Interviewer: The target is small ribosomal subunit protein uS8: MALTDLLADALTRIRNGQLAKHAFATVPSSKLVKDVLEVLKDEGYILGYEEFEQKKGINLIKIDLKYYQGQPVINKIVKVSTPGRRIYTQIKKMKKYFGGLGICIVSTPKGVMSDDKARKHHVGGEILCNVF

The starting design is an 85-residue minibinder: ESKFSEEAFEFYAEMLEGISIEELEKFLETNFPPNDNIYINFKKFLEKLKKGNGDFYELFRDFLESLSEEEAREFFRLVRKYLLQ

This is the structural model for those sequences.
Amino acid sequence: MALTDLLADALTRIRNGQLAKHAFATVPSSKLVKDVLEVLKDEGYILGYEEFEQKKGINLIKIDLKYYQGQPVINKIVKVSTPGRRIYTQIKKMKKYFGGLGICIVSTPKGVMSDDKARKHHVGGEILCNVF
Amino acid sequence: ESKFSEEAFEFYAEMLEGISIEELEKFLETNFPPNDNIYINFKKFLEKLKKGNGDFYELFRDFLESLSEEEAREFFRLVRKYLLQ
Repeated sequence: MALTDLLADALTRIRNGQLAKHAFATVPSSKLVKDVLEVLKDEGYILGYEEFEQKKGINLIKIDLKYYQGQPVINKIVKVSTPGRRIYTQIKKMKKYFGGLGICIVSTPKGVMSDDKARKHHVGGEILCNVF
Repeated sequence: ESKFSEEAFEFYAEMLEGISIEELEKFLETNFPPNDNIYINFKKFLEKLKKGNGDFYELFRDFLESLSEEEAREFFRLVRKYLLQ
């Protein structure tokens, strides 16, 4: 695990939790992870998430994973930008994931949001992950 | 030709094919007003499906092709939030 890539770790734990068909995944808390989870919740990919304190000064997030008839609602979730290689996009060049049926989660000056919302706000930014 | 990813189409089509027409009608009536383009075209899709007037995948593809990208994105957001529970 990269020392500074908590988002990549969180996405891996989501994928592993889904493969094992767990009701939830537990990840270390960070502002960026929470911001991404909020987009996932608003887009209907997870049931929700809840931050809690495991020990003094150590916060975790419980992510409630979503399934339909045994099938994870998240089919694919892929980290794009990494600490060693940040991937940015301008609004005009922002590619659609799966022809628009998936989403890209983008960190913008106006906050972390889906690619659809970024287009409506006319902002580009760092592509954090793609979800389908 | 197609404006939507074939892989994504198949993923959702497979999930929705397993849902009863009654549940699909309830989802439609609950989430969309009758004058909405999504409502109009999804209703046509369901009527054709009830009559056995085509294959589910073919009919669902025709429905999606009748939507703008923005309409399709909203349709699937609501599917994930309210139909795939």

How does it sit?

Designer: Every structure and binding effect here is computed, not measured. The binder leans mainly on helices 1 and 5. From helix 1 and the loop before it, Phe4, Ala8 and Tyr12 cover a hydrophobic patch formed by the target's Phe98, Leu101 and Phe132, and Phe76 joins them from helix 5. That helix also presents Arg73 to target Asp115 and Asp116, and Arg80 to target Glu43.

Interviewer: What does the first step, E14S, do?

Designer: Glu14, in helix 1, has no stable contact with the target. The mutation is expected to enhance affinity, and this design becomes the parent, the reference for what follows. Serine makes no stable contact either, so the interface offers no direct explanation.

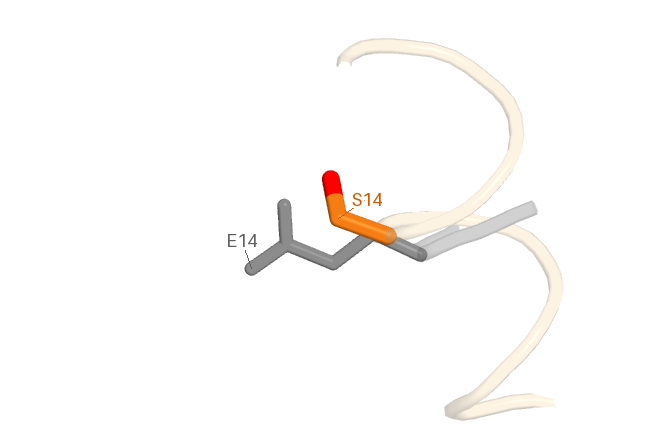
E14S, with the old side chain gray and the new orange; target residues, blue in close-ups, are too distant to draw here. These views use one predicted model apiece and draw its polar contacts as dashes; the text follows the consensus of the predictions, so the two can differ.

Interviewer: And M15L/G18K/R77K together?

Designer: In helix 1, Met15 touches target Tyr68 and Gln71, while Gly18 has no steady partner; in helix 5, Arg77 rests against target Glu43. The calculation favors the combination, which becomes the parent. Leu15 keeps Gln71, Lys18 grazes target Gln69, and Lys77 keeps Glu43 while adding a salt bridge to target Asp42. Binder Leu64 also reaches target Leu101. The new charge pair may help, but no mutation can be credited alone.

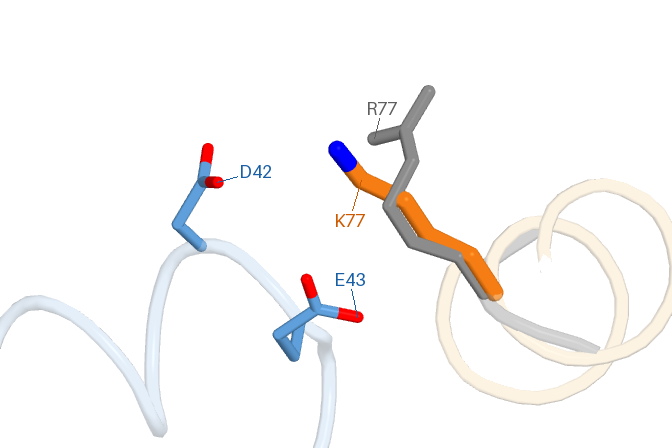
R77K beside target Asp42 and Glu43.

Interviewer: What about F11H?

Designer: Phe11, in helix 1, lies against target Gln71, Val73 and Asn75. Predicted affinity is about the same, so the parent stays. Histidine keeps Val73 and Asn75 and hydrogen-bonds to the Val73 backbone, perhaps trading hydrophobic contact for a polar one of similar worth.

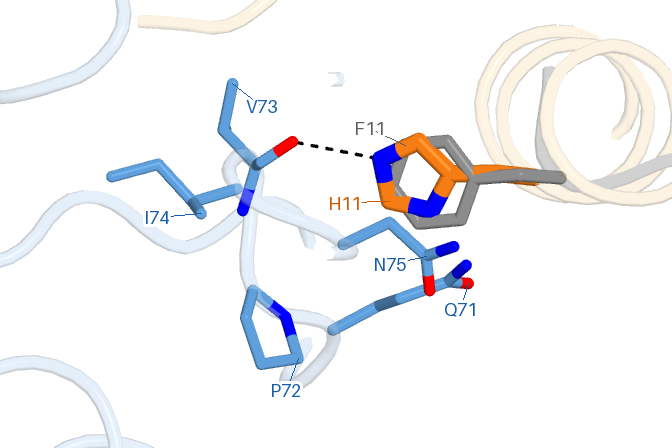
F11H with target Gln71, Val73 and Asn75.

Interviewer: How does F76Y fare?

Designer: Phe76, in helix 5, sits on target Leu101. Tyrosine is strongly disfavored by the calculation and is dropped. The ring still meets Leu101, but binder Lys77 loses its salt bridge to target Asp42. The added hydroxyl probably gives up water in a nonpolar spot without finding a partner.

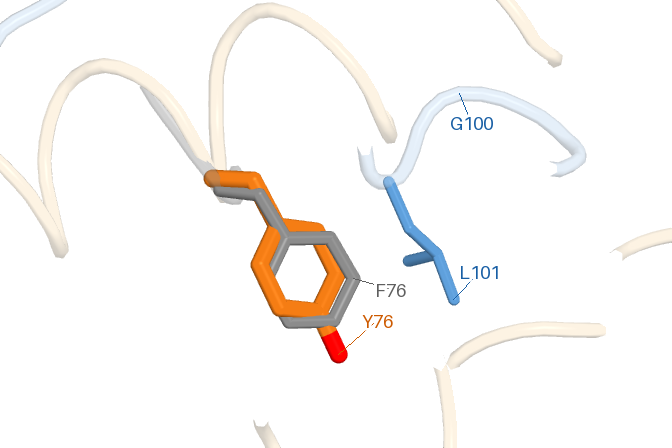
F76Y near target Gly100 and Leu101.

Interviewer: What happens with F11D/E69D/R80I?

Designer: Phe11 has the contacts just described. Glu69, in helix 5, forms a salt bridge with target Lys96 and touches Gly99, close to the like-charged Asp115. Arg80 pairs with target Glu43, hydrogen-bonds to its backbone and to Tyr45, and lies across Gly44 and Val73, while its own backbone bonds to Lys66. This step is expected to reduce affinity greatly and is discarded. The binder can no longer be placed reliably, so new contacts are unknown. Losing the arginine's network is a plausible cause, though either aspartate could contribute.

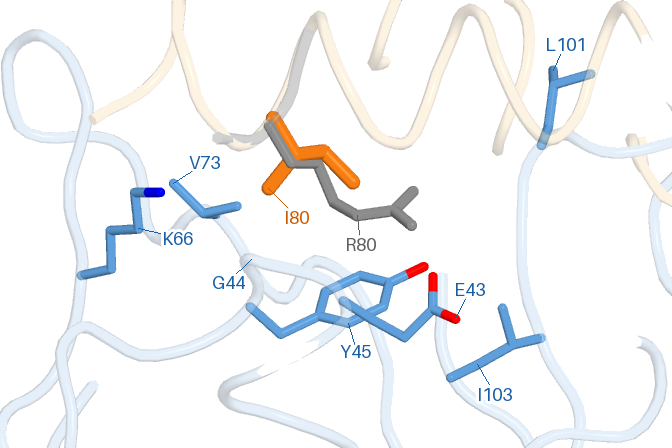
R80I laid onto the parent's pose, with target Glu43, Tyr45, Lys66 and Val73.

Interviewer: And S5N?

Designer: Ser5, in the opening loop, rests on target Phe98. The calculation is indifferent, and the parent stands. Asparagine leaves Phe98 and only brushes target Leu101 and Phe132, suggesting that serine's packing is dispensable in this parent.

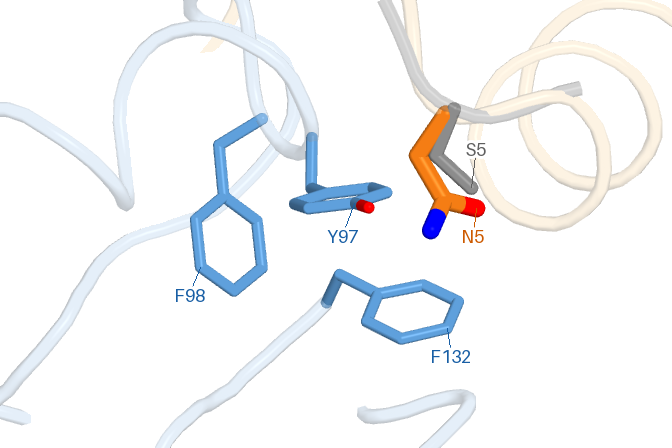
S5N with target Tyr97, Phe98 and Phe132.

Interviewer: What does E1D/A8Q/E69Y do?

Designer: Glu1, at the chain's start, has no steady partner, Ala8 in helix 1 touches target Leu101 and Phe132, and Glu69 pairs with target Lys96. Expected affinity hardly moves, so none is kept. Asp1 grazes target Tyr97, Gln8 adds a hydrogen bond to the Leu101 backbone, and Tyr69 lies on Lys96 and Tyr97, bonding to the Lys96 backbone. Binder Ser5, Phe11 and Leu64 lose some packing, so gains and losses may cancel.

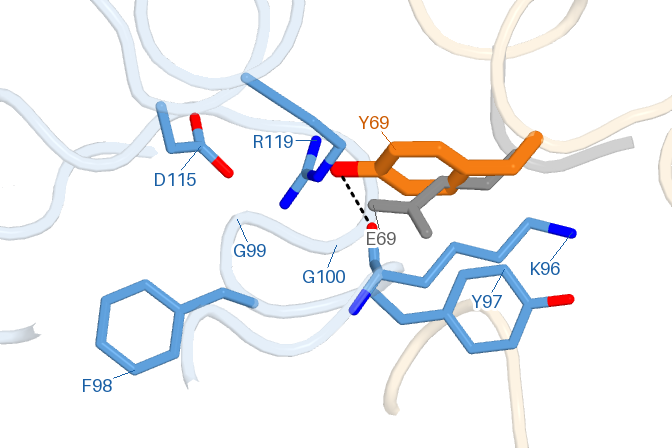
E69Y with target Lys96, Tyr97, Gly99 and Asp115.

Interviewer: What about reversing a charge with E23K?

Designer: Glu23, in helix 2, has no lasting target contact. Predicted affinity is essentially unchanged, and the parent stays. Lysine finds no partner either, probably being too far away for its charge to matter.

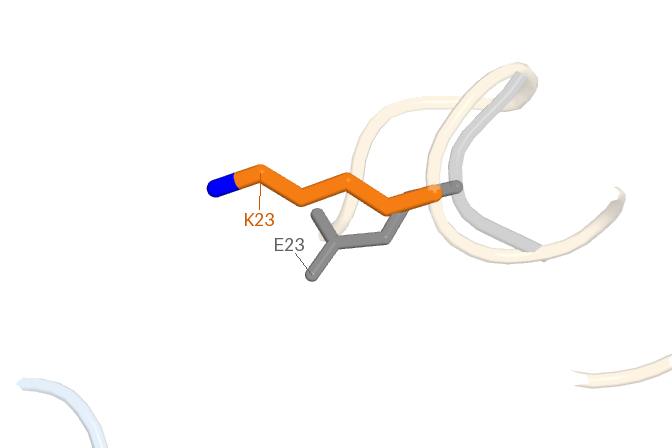
E23K, with no target residue near enough to draw.

Interviewer: And L84F?

Designer: Leu84, in the binder's tail, leans on target Tyr68. The mutation is neither favored nor disfavored, and is not adopted. Phenylalanine keeps Tyr68, reaches target Val73 and bonds through its backbone to target Lys66. Extra contact at this edge seems to add little.

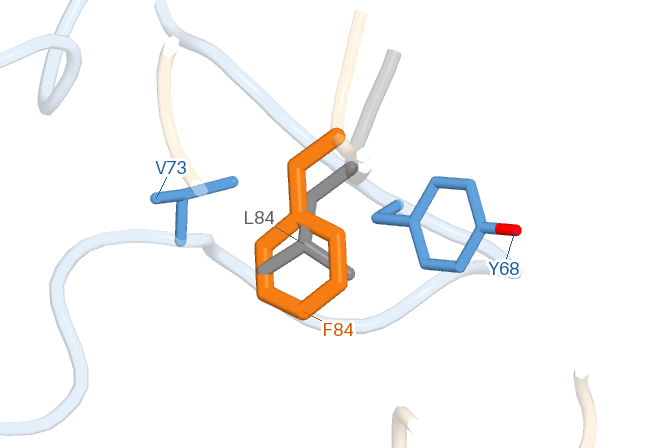
L84F beside target Tyr68 and Val73.

Interviewer: How does S5L compare with the parent?

Designer: Ser5, again, touches target Phe98. Leucine is expected to reduce affinity and is set aside. It also touches Phe98, but binder Phe4 shifts from target Leu101 to Phe132, and binder Leu64 loses Leu101. The tolerated asparagine loses that Leu64 contact too, so displacing Phe4 is the likelier cost.

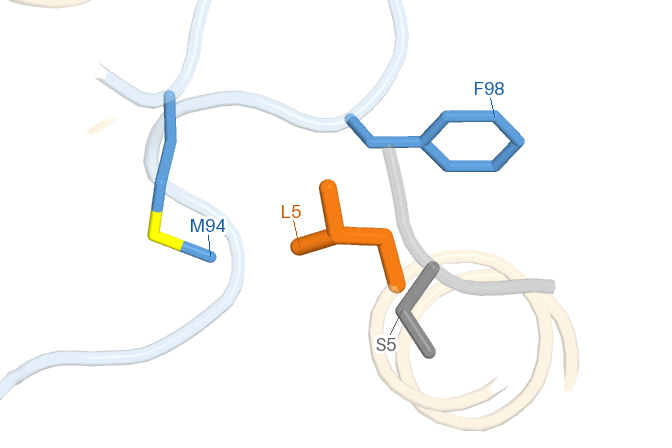
S5L near target Met94 and Phe98.

Interviewer: What does R80H do?

Designer: Arg80 holds the polar network around target Glu43 and Tyr45. The calculation strongly disfavors histidine, so arginine stays. His80 still touches target Gly44, Tyr45 and Val73 and keeps its backbone bond to Lys66, but the salt bridge and the hydrogen bonds to Glu43 and Tyr45 vanish. A shorter, mostly neutral side chain apparently cannot replace arginine's reach and charge.

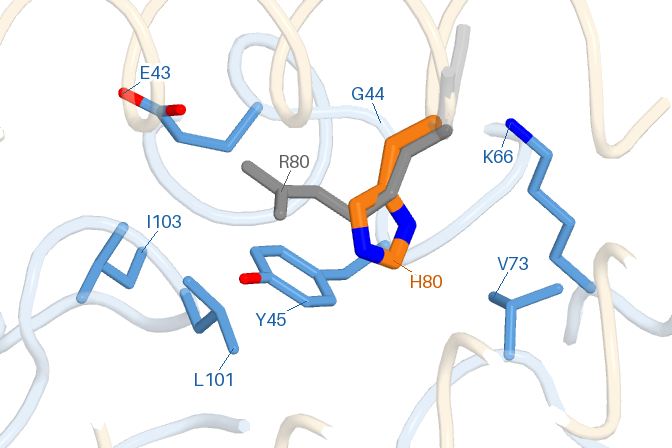
R80H with target Glu43, Gly44, Tyr45, Lys66 and Val73.

Interviewer: And Q85I?

Designer: Gln85, at the binder's C-terminus, skims target Tyr67 and Tyr68. No real change in affinity is predicted, and the parent remains. Isoleucine merely brushes Tyr68, probably too lightly for its hydrophobicity to count.

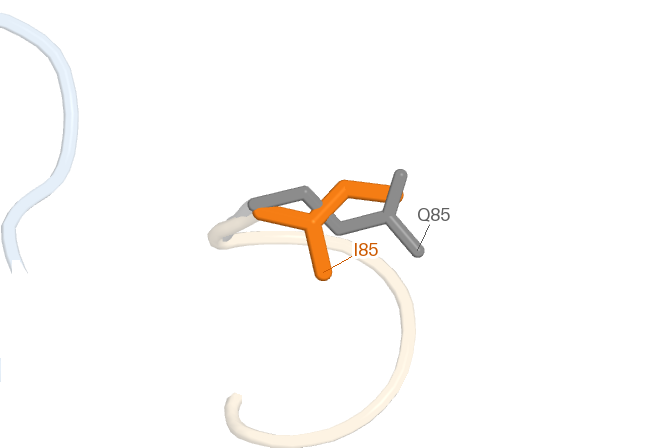
Q85I, with no target residue within drawing distance.

Interviewer: What about E69Y by itself?

Designer: Glu69 pairs with target Lys96 and touches Gly99, but sits near the negative Asp115. Tyrosine is expected to enhance affinity, and this becomes the parent. It lies along target Lys96, Gly99 and Gly100 and hydrogen-bonds to Asp115. Binder Phe4 gains contact with Gly99, and binder Ser5 forms a backbone-to-backbone hydrogen bond with target Phe98. Relieving repulsion and covering this loop plausibly outweigh the lost salt bridges, to Lys96 and from binder Arg73 to Asp115. Alongside E1D/A8Q the same tyrosine sits differently, so companions can apparently mask a useful mutation.

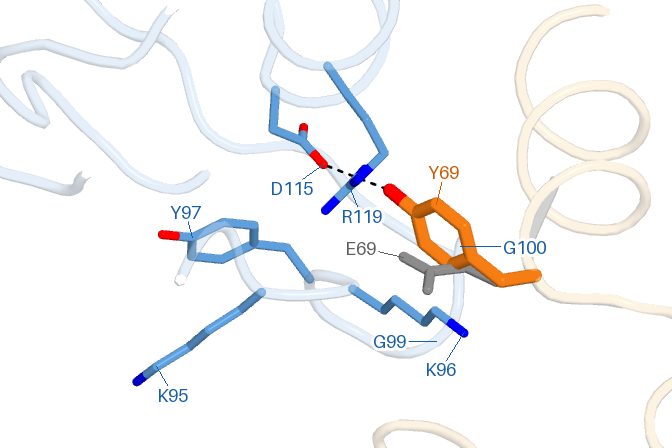
E69Y with target Lys96, Gly99, Gly100 and Asp115.

Interviewer: How does Y12F fare?

Designer: Tyr12, in helix 1, now rests on target Leu101. Removing its hydroxyl is expected to reduce affinity sharply, so tyrosine stays. Phenylalanine touches target Leu101 and Phe132, but the new contacts of binder Phe4 and Ser5 disappear, and neighbors along helix 1 repack. The hydroxyl may help position this segment, though it shows no hydrogen bond to the target and the contacts don't explain so large an effect.

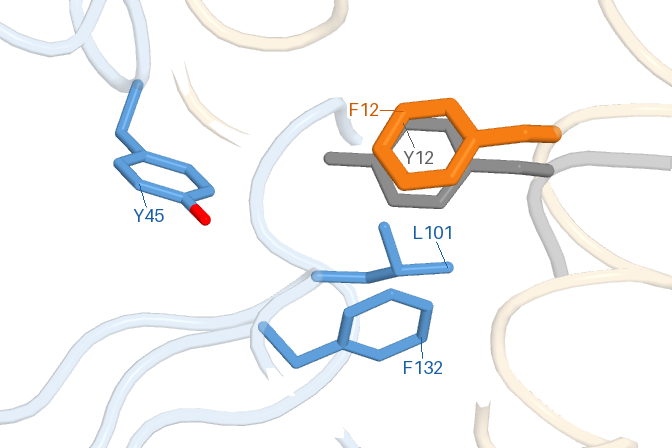
Y12F with target Tyr45, Leu101 and Phe132.

Interviewer: And K3R?

Designer: Lys3, in the opening loop, hardly reaches target Gly99. The calculation has no preference, so the parent is retained. Arginine has the same charge and the same faint contact, which probably explains the tie.

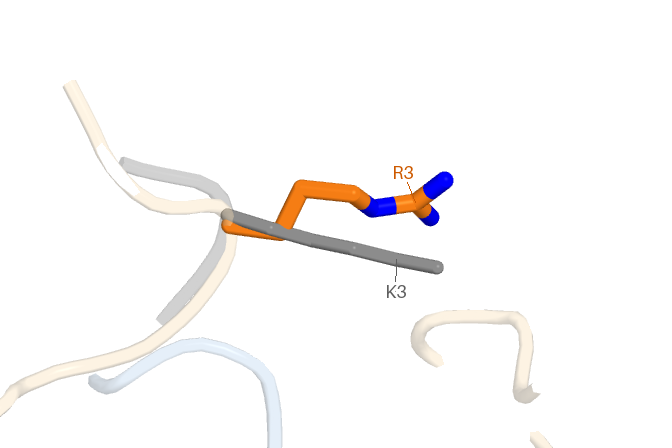
K3R, with no target residue close enough to show.

Interviewer: What does F9I do?

Designer: Phe9, in helix 1, only grazes target Leu101. Isoleucine is disfavored by the calculation and is not kept. It meets Leu101 more fully, yet the backbone bond between binder Ser5 and target Phe98 is lost. The ring may support the binder's local shape in a way that branched isoleucine cannot.

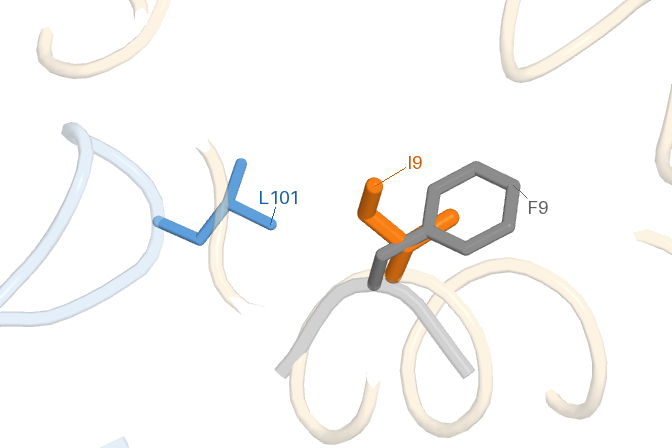
F9I beside target Leu101.

Interviewer: What about K81H?

Designer: Lys81, in helix 5, hydrogen-bonds to the backbone of target Asp42. Expected affinity stays level, and the parent stands. Histidine keeps that bond, adds one to the target's Gly44 backbone, and lies against Glu43 and Gly44. These gains may just offset losing a positive charge beside an acidic patch.

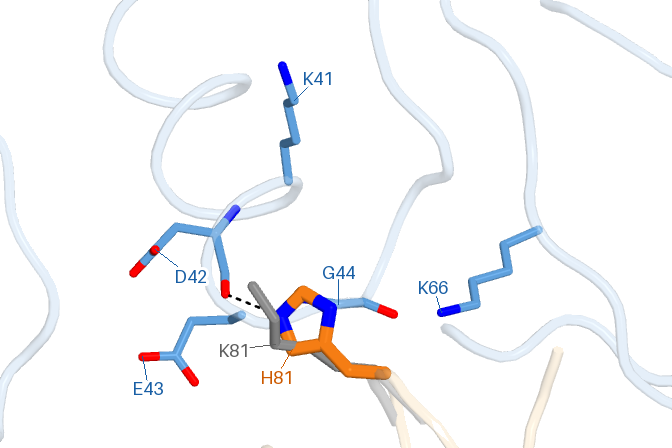
K81H with target Asp42, Glu43 and Gly44.

Interviewer: And Y12V?

Designer: Tyr12 sits on target Leu101, as before. Valine is expected to reduce affinity and is dropped. It scarcely reaches Leu101, and binder Phe4 and Ser5 again lose their new contacts. Phenylalanine shares those losses, suggesting that the whole tyrosine, hydroxyl included, helps seat the opening loop.

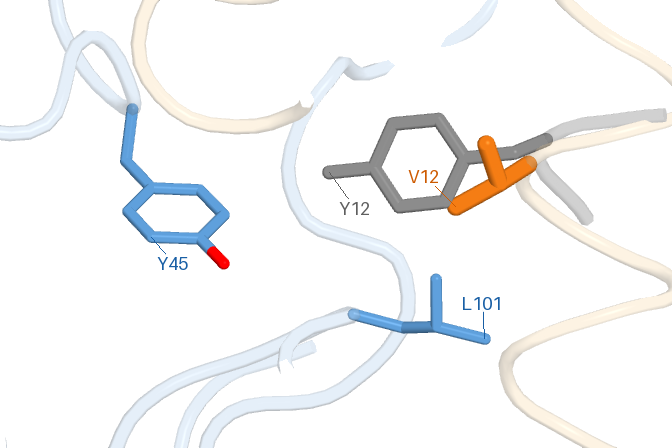
Y12V near target Tyr45 and Leu101.

Interviewer: Which design comes out best overall?

Designer: The one carrying E14S/M15L/G18K/E69Y/R77K, which the calculation strongly favors over the start and whose interface is confidently predicted: ESKFSEEAFEFYASLLEKISIEELEKFLETNFPPNDNIYINFKKFLEKLKKGNGDFYELFRDFLESLSYEEAREFFKLVRKYLLQ

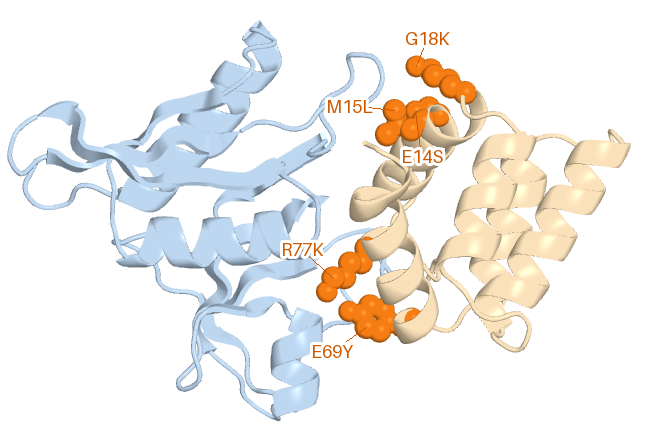
The final complex, with the target pale blue, the binder pale orange and side chains that differ from the start as orange spheres.

Interviewer: So what does this target want from a binder?

Designer: The predictions favor positive side chains on helix 5 facing the target's Asp42 and Glu43. Arg80 has the clearest support, with its salt bridge and hydrogen bonds; Arg73 and Lys77 also pair there, though neither is tested alone. Around target Leu101, they favor particular aromatics: phenylalanine at binder position 76 and tyrosine at 12, with Phe9 nearby. At binder position 69, they prefer a tyrosine that covers the target's Lys96 to Gly100 loop and bonds to Asp115 over an acid placed beside that aspartate.

They argue against replacing Arg80 with a shorter, uncharged residue, adding a hydroxyl at 76, removing it at 12, or putting leucine at 5. Changes that unseat the binder's opening loop from target Phe98 and Gly99 also tend to be disfavored. Binder position 11 tolerates histidine, and the mutations tried at 3, 23, 81, 84 and 85 leave predicted affinity about the same, even where they add contacts.